The target was an ABC transporter Uup C-terminal domain-containing protein from Rubrobacteraceae, possibly just one domain of it: MEREGPEVRAGKERRMAMAEEIRKLELVRDRLRGVEEIAQTYPEGHDMRTRLDDLHLERVISAVEEELRDLWDRTLHPRGT

The starting antibody Fv, numbered sequentially along its heavy (H:) and light (L:) chains, with target residues left unprefixed, was: VH: QVQLVQSGAEVKKPGASVKVSCKASGYTFTDRKMHWVRQAPGQGLEWIGKIKPYDGETHFNQKFEDRATLTVDRSTSTVYMELSSLRSEDTAVYYCAKDRYENLDYWGQGTTVTVSS VL: DIQMTQSPSSLSASVGDRVTITCRTSGNVRGYLAWYQQKPGKAPKLLIYNANKLQDAVPSRFSGSGSGTDYTLTISSLQPEDFATYYCQHNMYVPYTFGGGTKVEIK

Modelled complex:
Amino acid sequence: MEREGPEVRAGKERRMAMAEEIRKLELVRDRLRGVEEIAQTYPEGHDMRTRLDDLHLERVISAVEEELRDLWDRTLHPRGT
Amino acid sequence: QVQLVQSGAEVKKPGASVKVSCKASGYTFTDRKMHWVRQAPGQGLEWIGKIKPYDGETHFNQKFEDRATLTVDRSTSTVYMELSSLRSEDTAVYYCAKDRYENLDYWGQGTTVTVSS
Amino acid sequence: DIQMTQSPSSLSASVGDRVTITCRTSGNVRGYLAWYQQKPGKAPKLLIYNANKLQDAVPSRFSGSGSGTDYTLTISSLQPEDFATYYCQHNMYVPYTFGGGTKVEIK
Repeated sequence: MEREGPEVRAGKERRMAMAEEIRKLELVRDRLRGVEEIAQTYPEGHDMRTRLDDLHLERVISAVEEELRDLWDRTLHPRGT
Repeated sequence: QVQLVQSGAEVKKPGASVKVSCKASGYTFTDRKMHWVRQAPGQGLEWIGKIKPYDGETHFNQKFEDRATLTVDRSTSTVYMELSSLRSEDTAVYYCAKDRYENLDYWGQGTTVTVSS
Repeated sequence: DIQMTQSPSSLSASVGDRVTITCRTSGNVRGYLAWYQQKPGKAPKLLIYNANKLQDAVPSRFSGSGSGTDYTLTISSLQPEDFATYYCQHNMYVPYTFGGGTKVEIK
């Protein structure tokens, strides 16, 4: 019978911290997609639609999506510190 | 209206290269990635790679990395896919497809490339 | 690379039938999975993204479910325009591989 050592406990704490980071970033992504959805309720050519399109929200959401995938990859394939 | 219009059919001999264009309209070209997917006759879909038009960054299926090149012309909102050292098994319909968070929400009409010996 | 296994490879069904197609992945794709419909001579069309989200203008008879390595596309009541080939694709990490496809034919 093997008891949980300090290295196993440290590994569990890192995984839990990473999971919390992922959950927070998923919330950020979901909120940003919500803003994008609302922006799309303005018709094409409307002044507010043009102003919101100039924020380039797609790029921000894409960056968040890329970070989420990277964090998941680190969770599955840890590479040390 | 998002629209992706691809160049016409190509017939090539083994060892040659082909360059397929994909002209985008109806969205902010530099905000969205472009993917390339091919389909051999009677076969399934095969992902080739993607490009970010904003900075030209590319990622490839390693199967194609030595032979495929993706480029952009921002002034014409056009992406190009070049495949070199063609073989008969490269005979396929080649599609460009617009990215939305890594999902392919709009597709070009396809470009048939035939490699015959 | 993540391998994608669709089943069945083909099926025959009647209008009004409930159709279920499965996609199994060789690694956890965390719901980063899409479903596409393709009719002969046409480009694929996105149906479902992020495992269970319905793409705009896609009829509500289409639904997706699953998590981890097991995913399902369901057509609740098959219509004549639904006879097509269906593909799953993951987009967790490069390369974004497709399943082998499921051809849905009229019985």

Every structure and outcome here was a computer prediction, and none came from an experiment.

We began with H:T30D, H:D31I, H:Y54Q and H:R100W, which together were predicted to weaken binding greatly. In the parent, H:T30 hydrogen-bonded to R59, H:D31 engaged H56 and formed a salt bridge with R59, and H:R100 paired with E36. Isoleucine and tryptophan cannot supply those charges, which may have mattered, but the variant could not be placed reliably on the target.

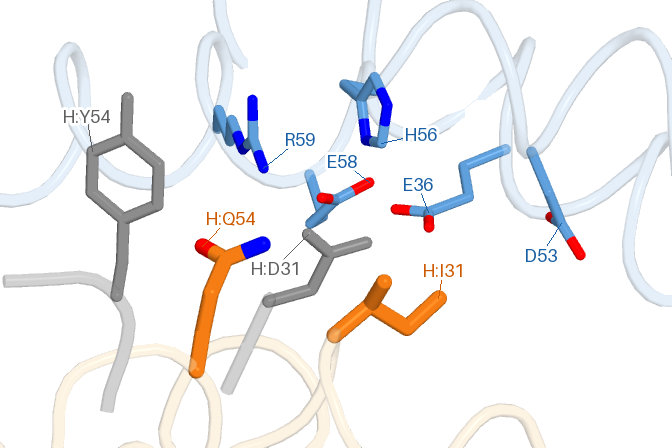
H:D31I and H:Y54Q are shown near target E36, D53, H56, E58 and R59, with old side chains gray, new ones orange and target residues blue. Here and below, any dashes link polar atoms that lie close in one sampled model; the text follows the consensus of the predictions, so the two can differ.

The combination of H:Y101N, H:E102D, L:R30E and L:N91S was less likely to bind, by the model. H:Y101 had lain against R33, E36, E58 and I61, a surface that asparagine is probably too small to cover. H:E102 and L:N91 had contacted R69, and L:R30 had rested on W72. With no dependable pose, we could not tell what replaced those contacts.

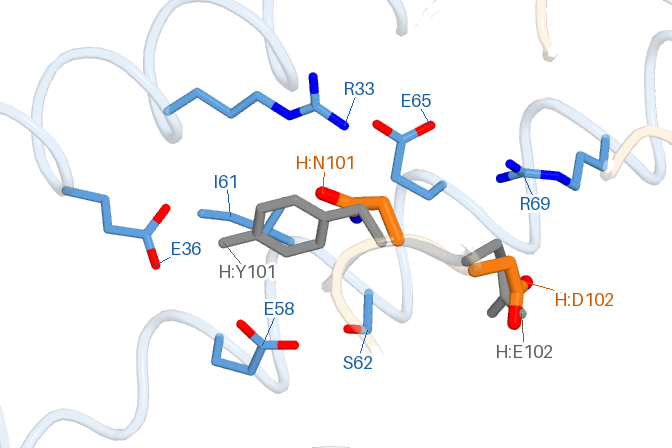
H:Y101N and H:E102D are overlaid on the parent's pose, near target R33, E36, E58, I61 and R69.

For H:D31R, H:R32N, L:Y32L and L:N91Y, the prediction was severely impaired binding. The binding mode was uncertain, but the parent's charges suggested an explanation: arginine at H:31 would face the positive R59, while asparagine at H:32 would give up salt bridges to E36 and E58. The light-chain mutations also altered residues that touched R69.

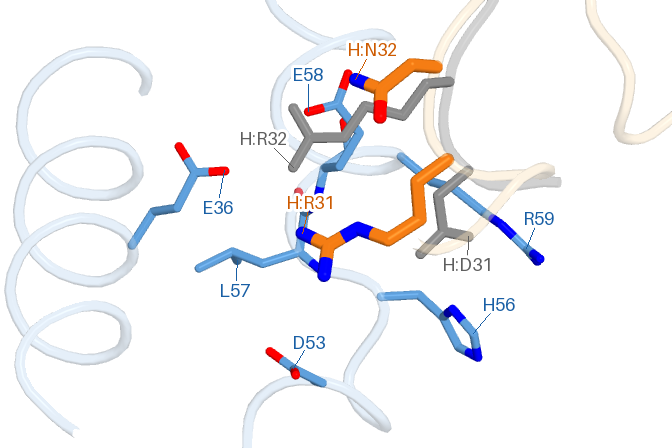
H:D31R and H:R32N are overlaid on the parent's pose, near target E36, H56, E58 and R59.

Next came H:D31N with L:Y32F, a variant much less likely to bind, by the model. One mutation removed the charge that paired with R59, and the other took the hydroxyl off a ring that lay against R69. No trustworthy pose emerged, and neither mutation could be blamed individually.

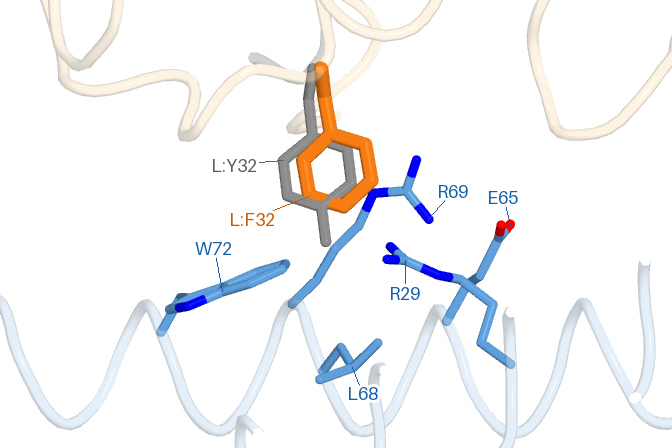
L:Y32F is shown near target R29, E65, R69 and W72.

H:R100F, H:Y101M, L:R30S and L:N50Y were predicted to weaken binding sharply. The parent's H:R100 and H:Y101 both made polar contacts with E36, which phenylalanine and methionine would be poorly equipped to keep. Serine also offered W72 less surface than L:R30 had. These remained inferences, since the variant's position was unresolved.

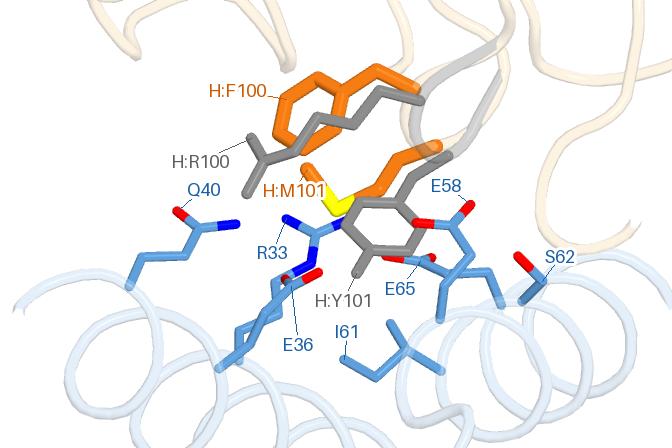
H:Y101M and H:R100F are overlaid on the parent's pose, near target R33, E36, E58 and I61.

A large predicted impairment followed from H:D31Y, H:Y101N, H:E102D and L:N91D. Again there was no reliable complex to inspect. Losing the H:D31 salt bridge to R59 and the broad H:Y101 ring could both have contributed, as could altering the residues around R69.

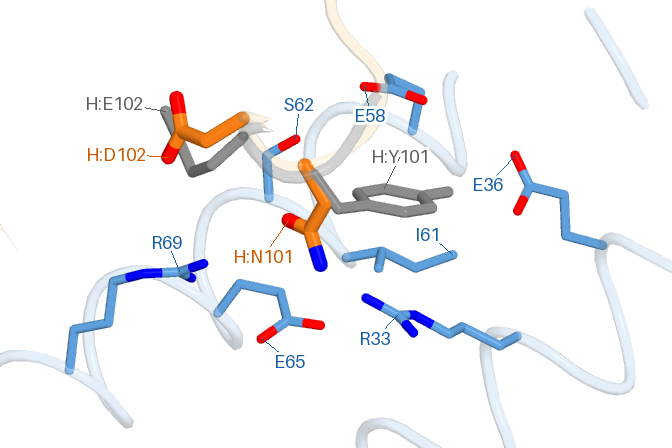
H:Y101N and H:E102D are overlaid on the parent's pose, near target E36, E58, I61, E65 and R69.

With H:T28L, H:K52R, H:R100K and L:N28S, binding was predicted to weaken. Neither position 28 had a consistent target contact, whereas H:K52 paired with E66 and H:R100 with E36. Exchanging lysine and arginine preserves charge but changes reach and hydrogen-bond geometry. Without a credible pose, the cause stayed open.

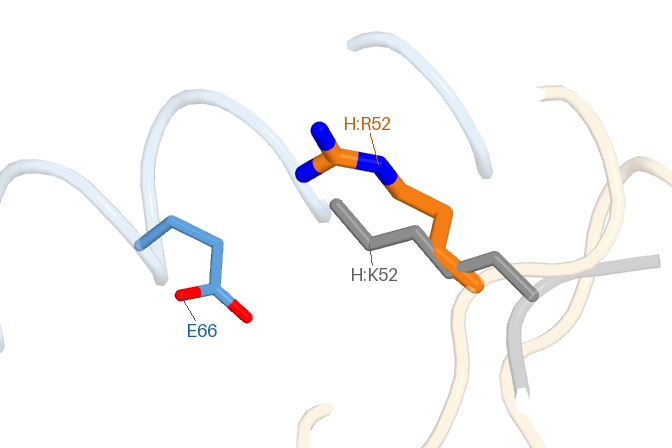
H:K52R is shown with target E66.

The variant carrying H:Y54G, H:Y101D, H:E102Y and L:R30S was far less likely to bind, by the model. It could not be positioned with confidence. In the parent's arrangement, however, aspartate at H:101 would bring a negative charge toward E36 and E58, so repulsion was a plausible contributor.

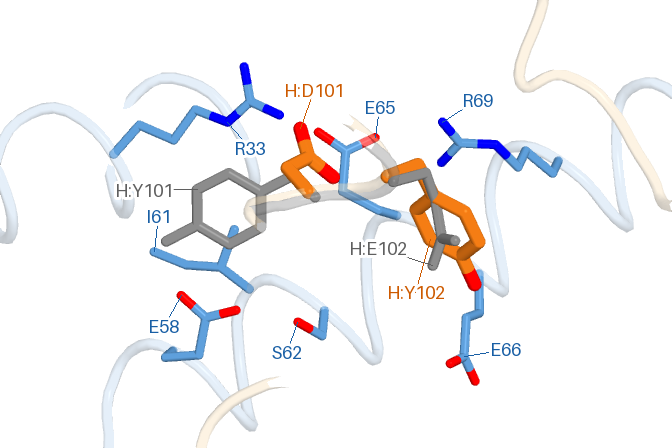
H:Y101D and H:E102Y are overlaid on the parent's pose, near target R33, E58, I61, E66 and R69.

On its own, H:R32H was predicted to improve binding, and this variant became the parent. Arginine had formed salt bridges with E36 and E58, while histidine hydrogen-bonded to E58 and still packed against it. Elsewhere, H:R100 gained a salt bridge to E58 and H:K33 a hydrogen bond to S62, although H:T30 lost its bond to R59. The compact ring may have left more room for its neighbours, so giving up a salt bridge was not necessarily costly.

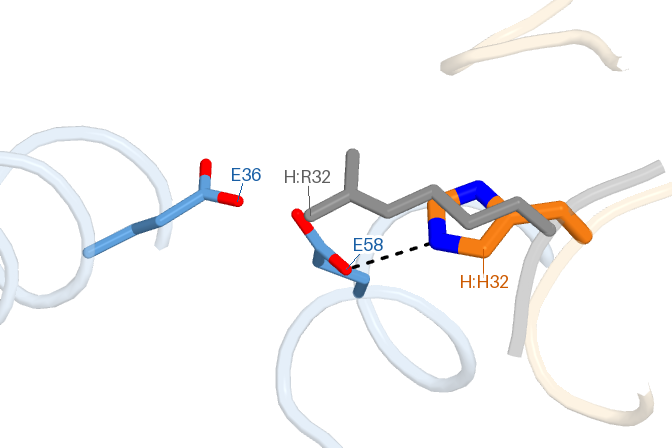
H:R32H is shown with target E36 and E58.

On that background, H:D31N, H:Y54W, H:Y101R and L:R30H were predicted to strengthen binding greatly, and all were carried forward. H:R101 formed salt bridges with E36 and E58 and lay along I61, S62 and E65, despite approaching the positive R33. Arginine seemed to suit this acidic patch by combining a long packing surface with a charged tip.

H:N31 gave up the salt bridge to R59 but no longer put a negative charge near E58, and it hydrogen-bonded to D53 and H56. H:W54 and L:H30 kept their predecessors' packing on R59 and W72, respectively. No mutation could take sole credit, and H:D31N had already appeared in an unfavorable variant, so context probably mattered.

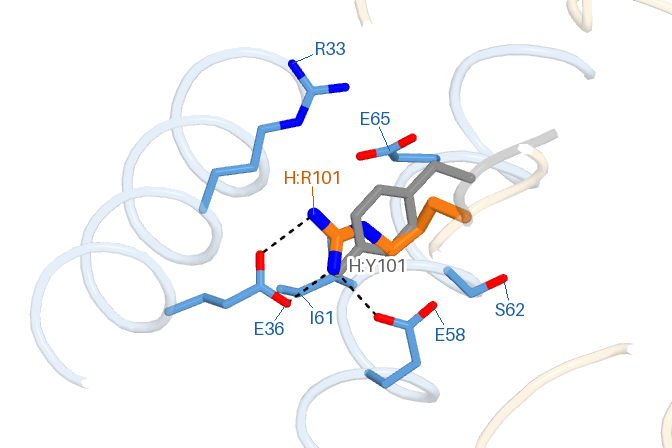
H:Y101R is shown among target R33, E36, E58, I61, S62 and E65.

H:T30R, H:N31F, H:K52E and H:D99V made the design much less likely to bind, by the model. H:F31 lay against D53 and H56 without asparagine's hydrogen bonds, and H:R30 lost the backbone bond to R59. H:E52 paired with R59 where lysine had paired with E66. Neither that new salt bridge nor removing the H:D99 charge near E58 was enough, perhaps because the polar contacts of CDR-H1 were worth more.

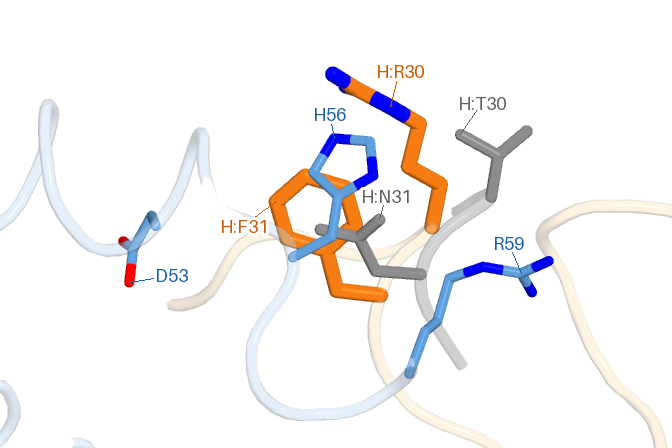
H:N31F and H:T30R are shown near target D53, H56 and R59.

Pairing H:E102D with L:V94L was predicted to improve binding, and the pair entered the parent. The shorter aspartate kept the salt bridge to R69 without sitting close to the negative E66. H:N31 also gained a hydrogen bond to R59, and H:R101 was no longer close to R33. Reduced repulsion was a reasonable explanation, though H:E102D had not rescued earlier combinations. L:94 made no consistent target contact with either side chain, but an indirect contribution could not be excluded.

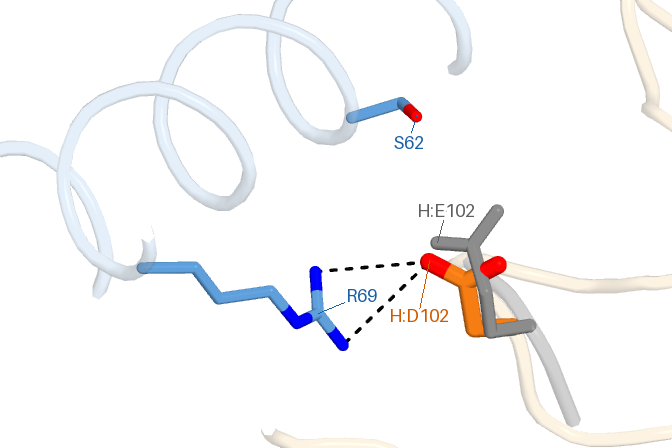
H:E102D is shown with target S62 and R69.

We then saw H:N31Y, H:W54Y, H:R100K and L:G31D, with a large predicted weakening of binding. H:Y31 only grazed D53 and E58, losing asparagine's hydrogen bonds, and H:Y54 no longer packed on R59. H:T28, H:T30 and H:K33 lost hydrogen bonds too. Because H:K100 still paired with E36 and L:D31 made no lasting contact, the trouble appeared to lie mainly around CDR-H1 and CDR-H2.

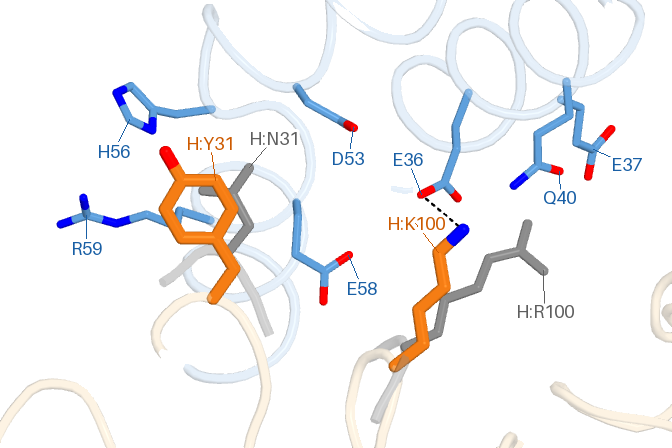
H:N31Y and H:R100K are shown near target E36, D53, H56, E58 and R59.

Together, H:N31Q, H:K33Y, L:Y32V and L:Y96N were predicted to impair binding heavily. In this parent, H:K33 hydrogen-bonded to S62, and L:Y32 bonded to R29 and E65 while packing on E65 and R69. Valine could hardly do that job, and glutamine might have been too long for the H:31 site. The pose was too uncertain to check either idea.

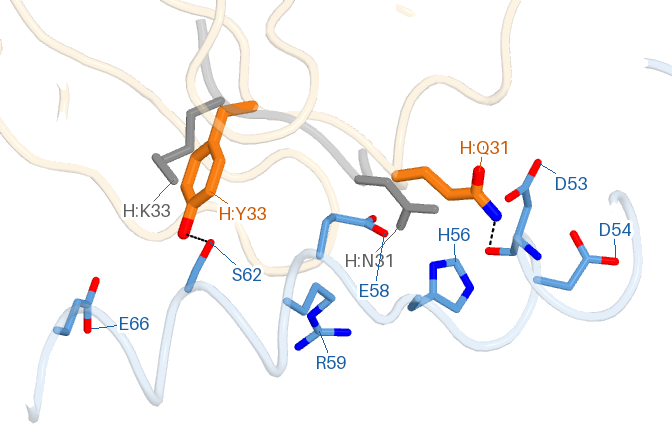
H:N31Q and H:K33Y are shown near target D53, H56, R59, S62 and E66.

Introducing H:T30W and L:H30W left the design far less likely to bind, by the model. H:W30 kept the backbone bond to R59 and L:W30 still rested on W72, so the local contacts did not explain the result. Elsewhere, H:N31 lost its bond to R59, L:Y32 lost its bond to E65, and H:K50 came near the like-charged R69. The bulky rings may have shifted the interface.

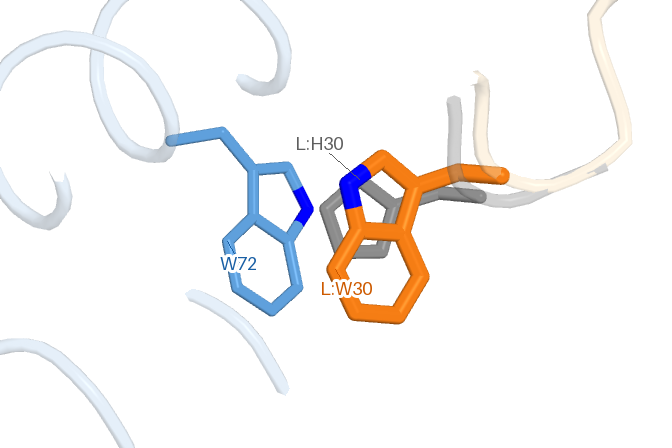
L:H30W is shown with target W72.

Binding was predicted to weaken greatly with H:R100K, H:R101Y, L:Y32F and L:Y93Q. H:K100 no longer paired with E36, and H:Y101 offered a hydrogen bond and packing in place of arginine's salt bridges. L:F32 still packed on E65 and R69 but could not hydrogen-bond to R29 or E65. L:Q93 merely brushed D73, where tyrosine had covered W72, D73 and L76. Any of these losses could have contributed.

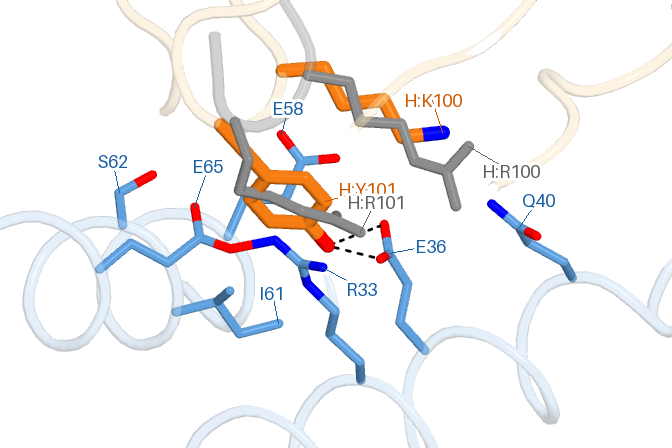
H:R101Y and H:R100K are shown near target R33, E36, Q40, E58 and I61.

The single mutation L:Y32M was predicted to impair binding. Methionine kept the packing on R69 but lost the hydrogen bonds to R29 and E65, along with the packing on E65. Nearby, L:M92 lost its backbone bond to R69 and L:Y93 its contact with L76. New heavy-chain salt bridges to E65 and E66 did not compensate, suggesting that tyrosine's hydroxyl-bearing ring helped seat the light chain.

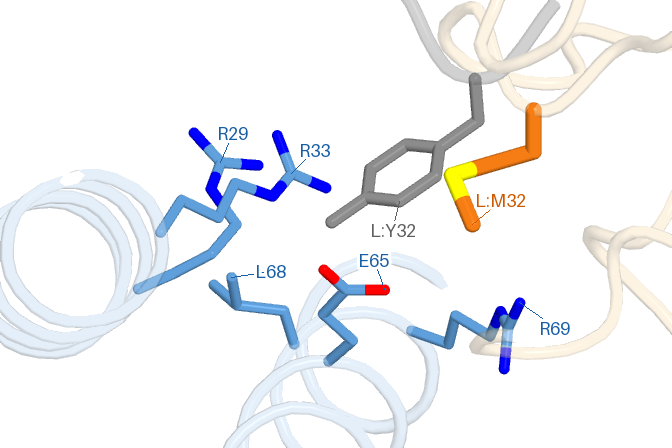
L:Y32M is shown near target R29, E65, L68 and R69.

The best design carried H:D31N, H:R32H, H:Y54W, H:Y101R, H:E102D, L:R30H and L:V94L. It had a confidently modelled interface and was much more likely to bind than the start, by the model. Its sequence was: VH: QVQLVQSGAEVKKPGASVKVSCKASGYTFTNHKMHWVRQAPGQGLEWIGKIKPWDGETHFNQKFEDRATLTVDRSTSTVYMELSSLRSEDTAVYYCAKDRRDNLDYWGQGTTVTVSS VL: DIQMTQSPSSLSASVGDRVTITCRTSGNVHGYLAWYQQKPGKAPKLLIYNANKLQDAVPSRFSGSGSGTDYTLTISSLQPEDFATYYCQHNMYLPYTFGGGTKVEIK

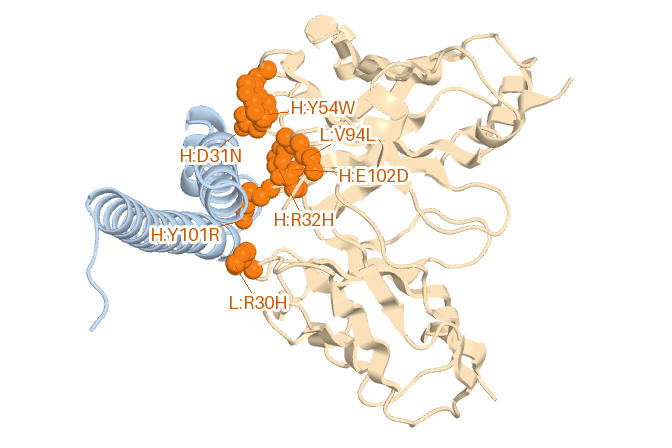
The whole final complex is shown with the target pale blue, the binder pale orange and side chains differing from the start as orange spheres.

So what did this target want? The predictions favored positive charge from CDR-H3 against the acidic patch, with H:R100 at E36 and H:R101 pairing with E36 and E58 while lying along I61, S62 and E65. Beside them, a short acid at H:102 met R69 and stayed clear of E66, which paired with H:K52. Around D53, H56, E58 and R59, they favored compact polar residues, notably H:N31 and H:H32, with H:W54 packing on R59. On the light chain, L:Y32 supplied both packing and hydrogen bonds, L:N91 and L:M92 held R69, and L:H30 and L:Y93 covered W72.

The predictions argued against replacing L:Y32, and against bulky residues at H:30 or H:31, lysine or aromatics at H:100, and small or acidic residues at H:101. Only H:R32H and L:Y32M were tested alone, so the other preferences rested on combinations and were less certain.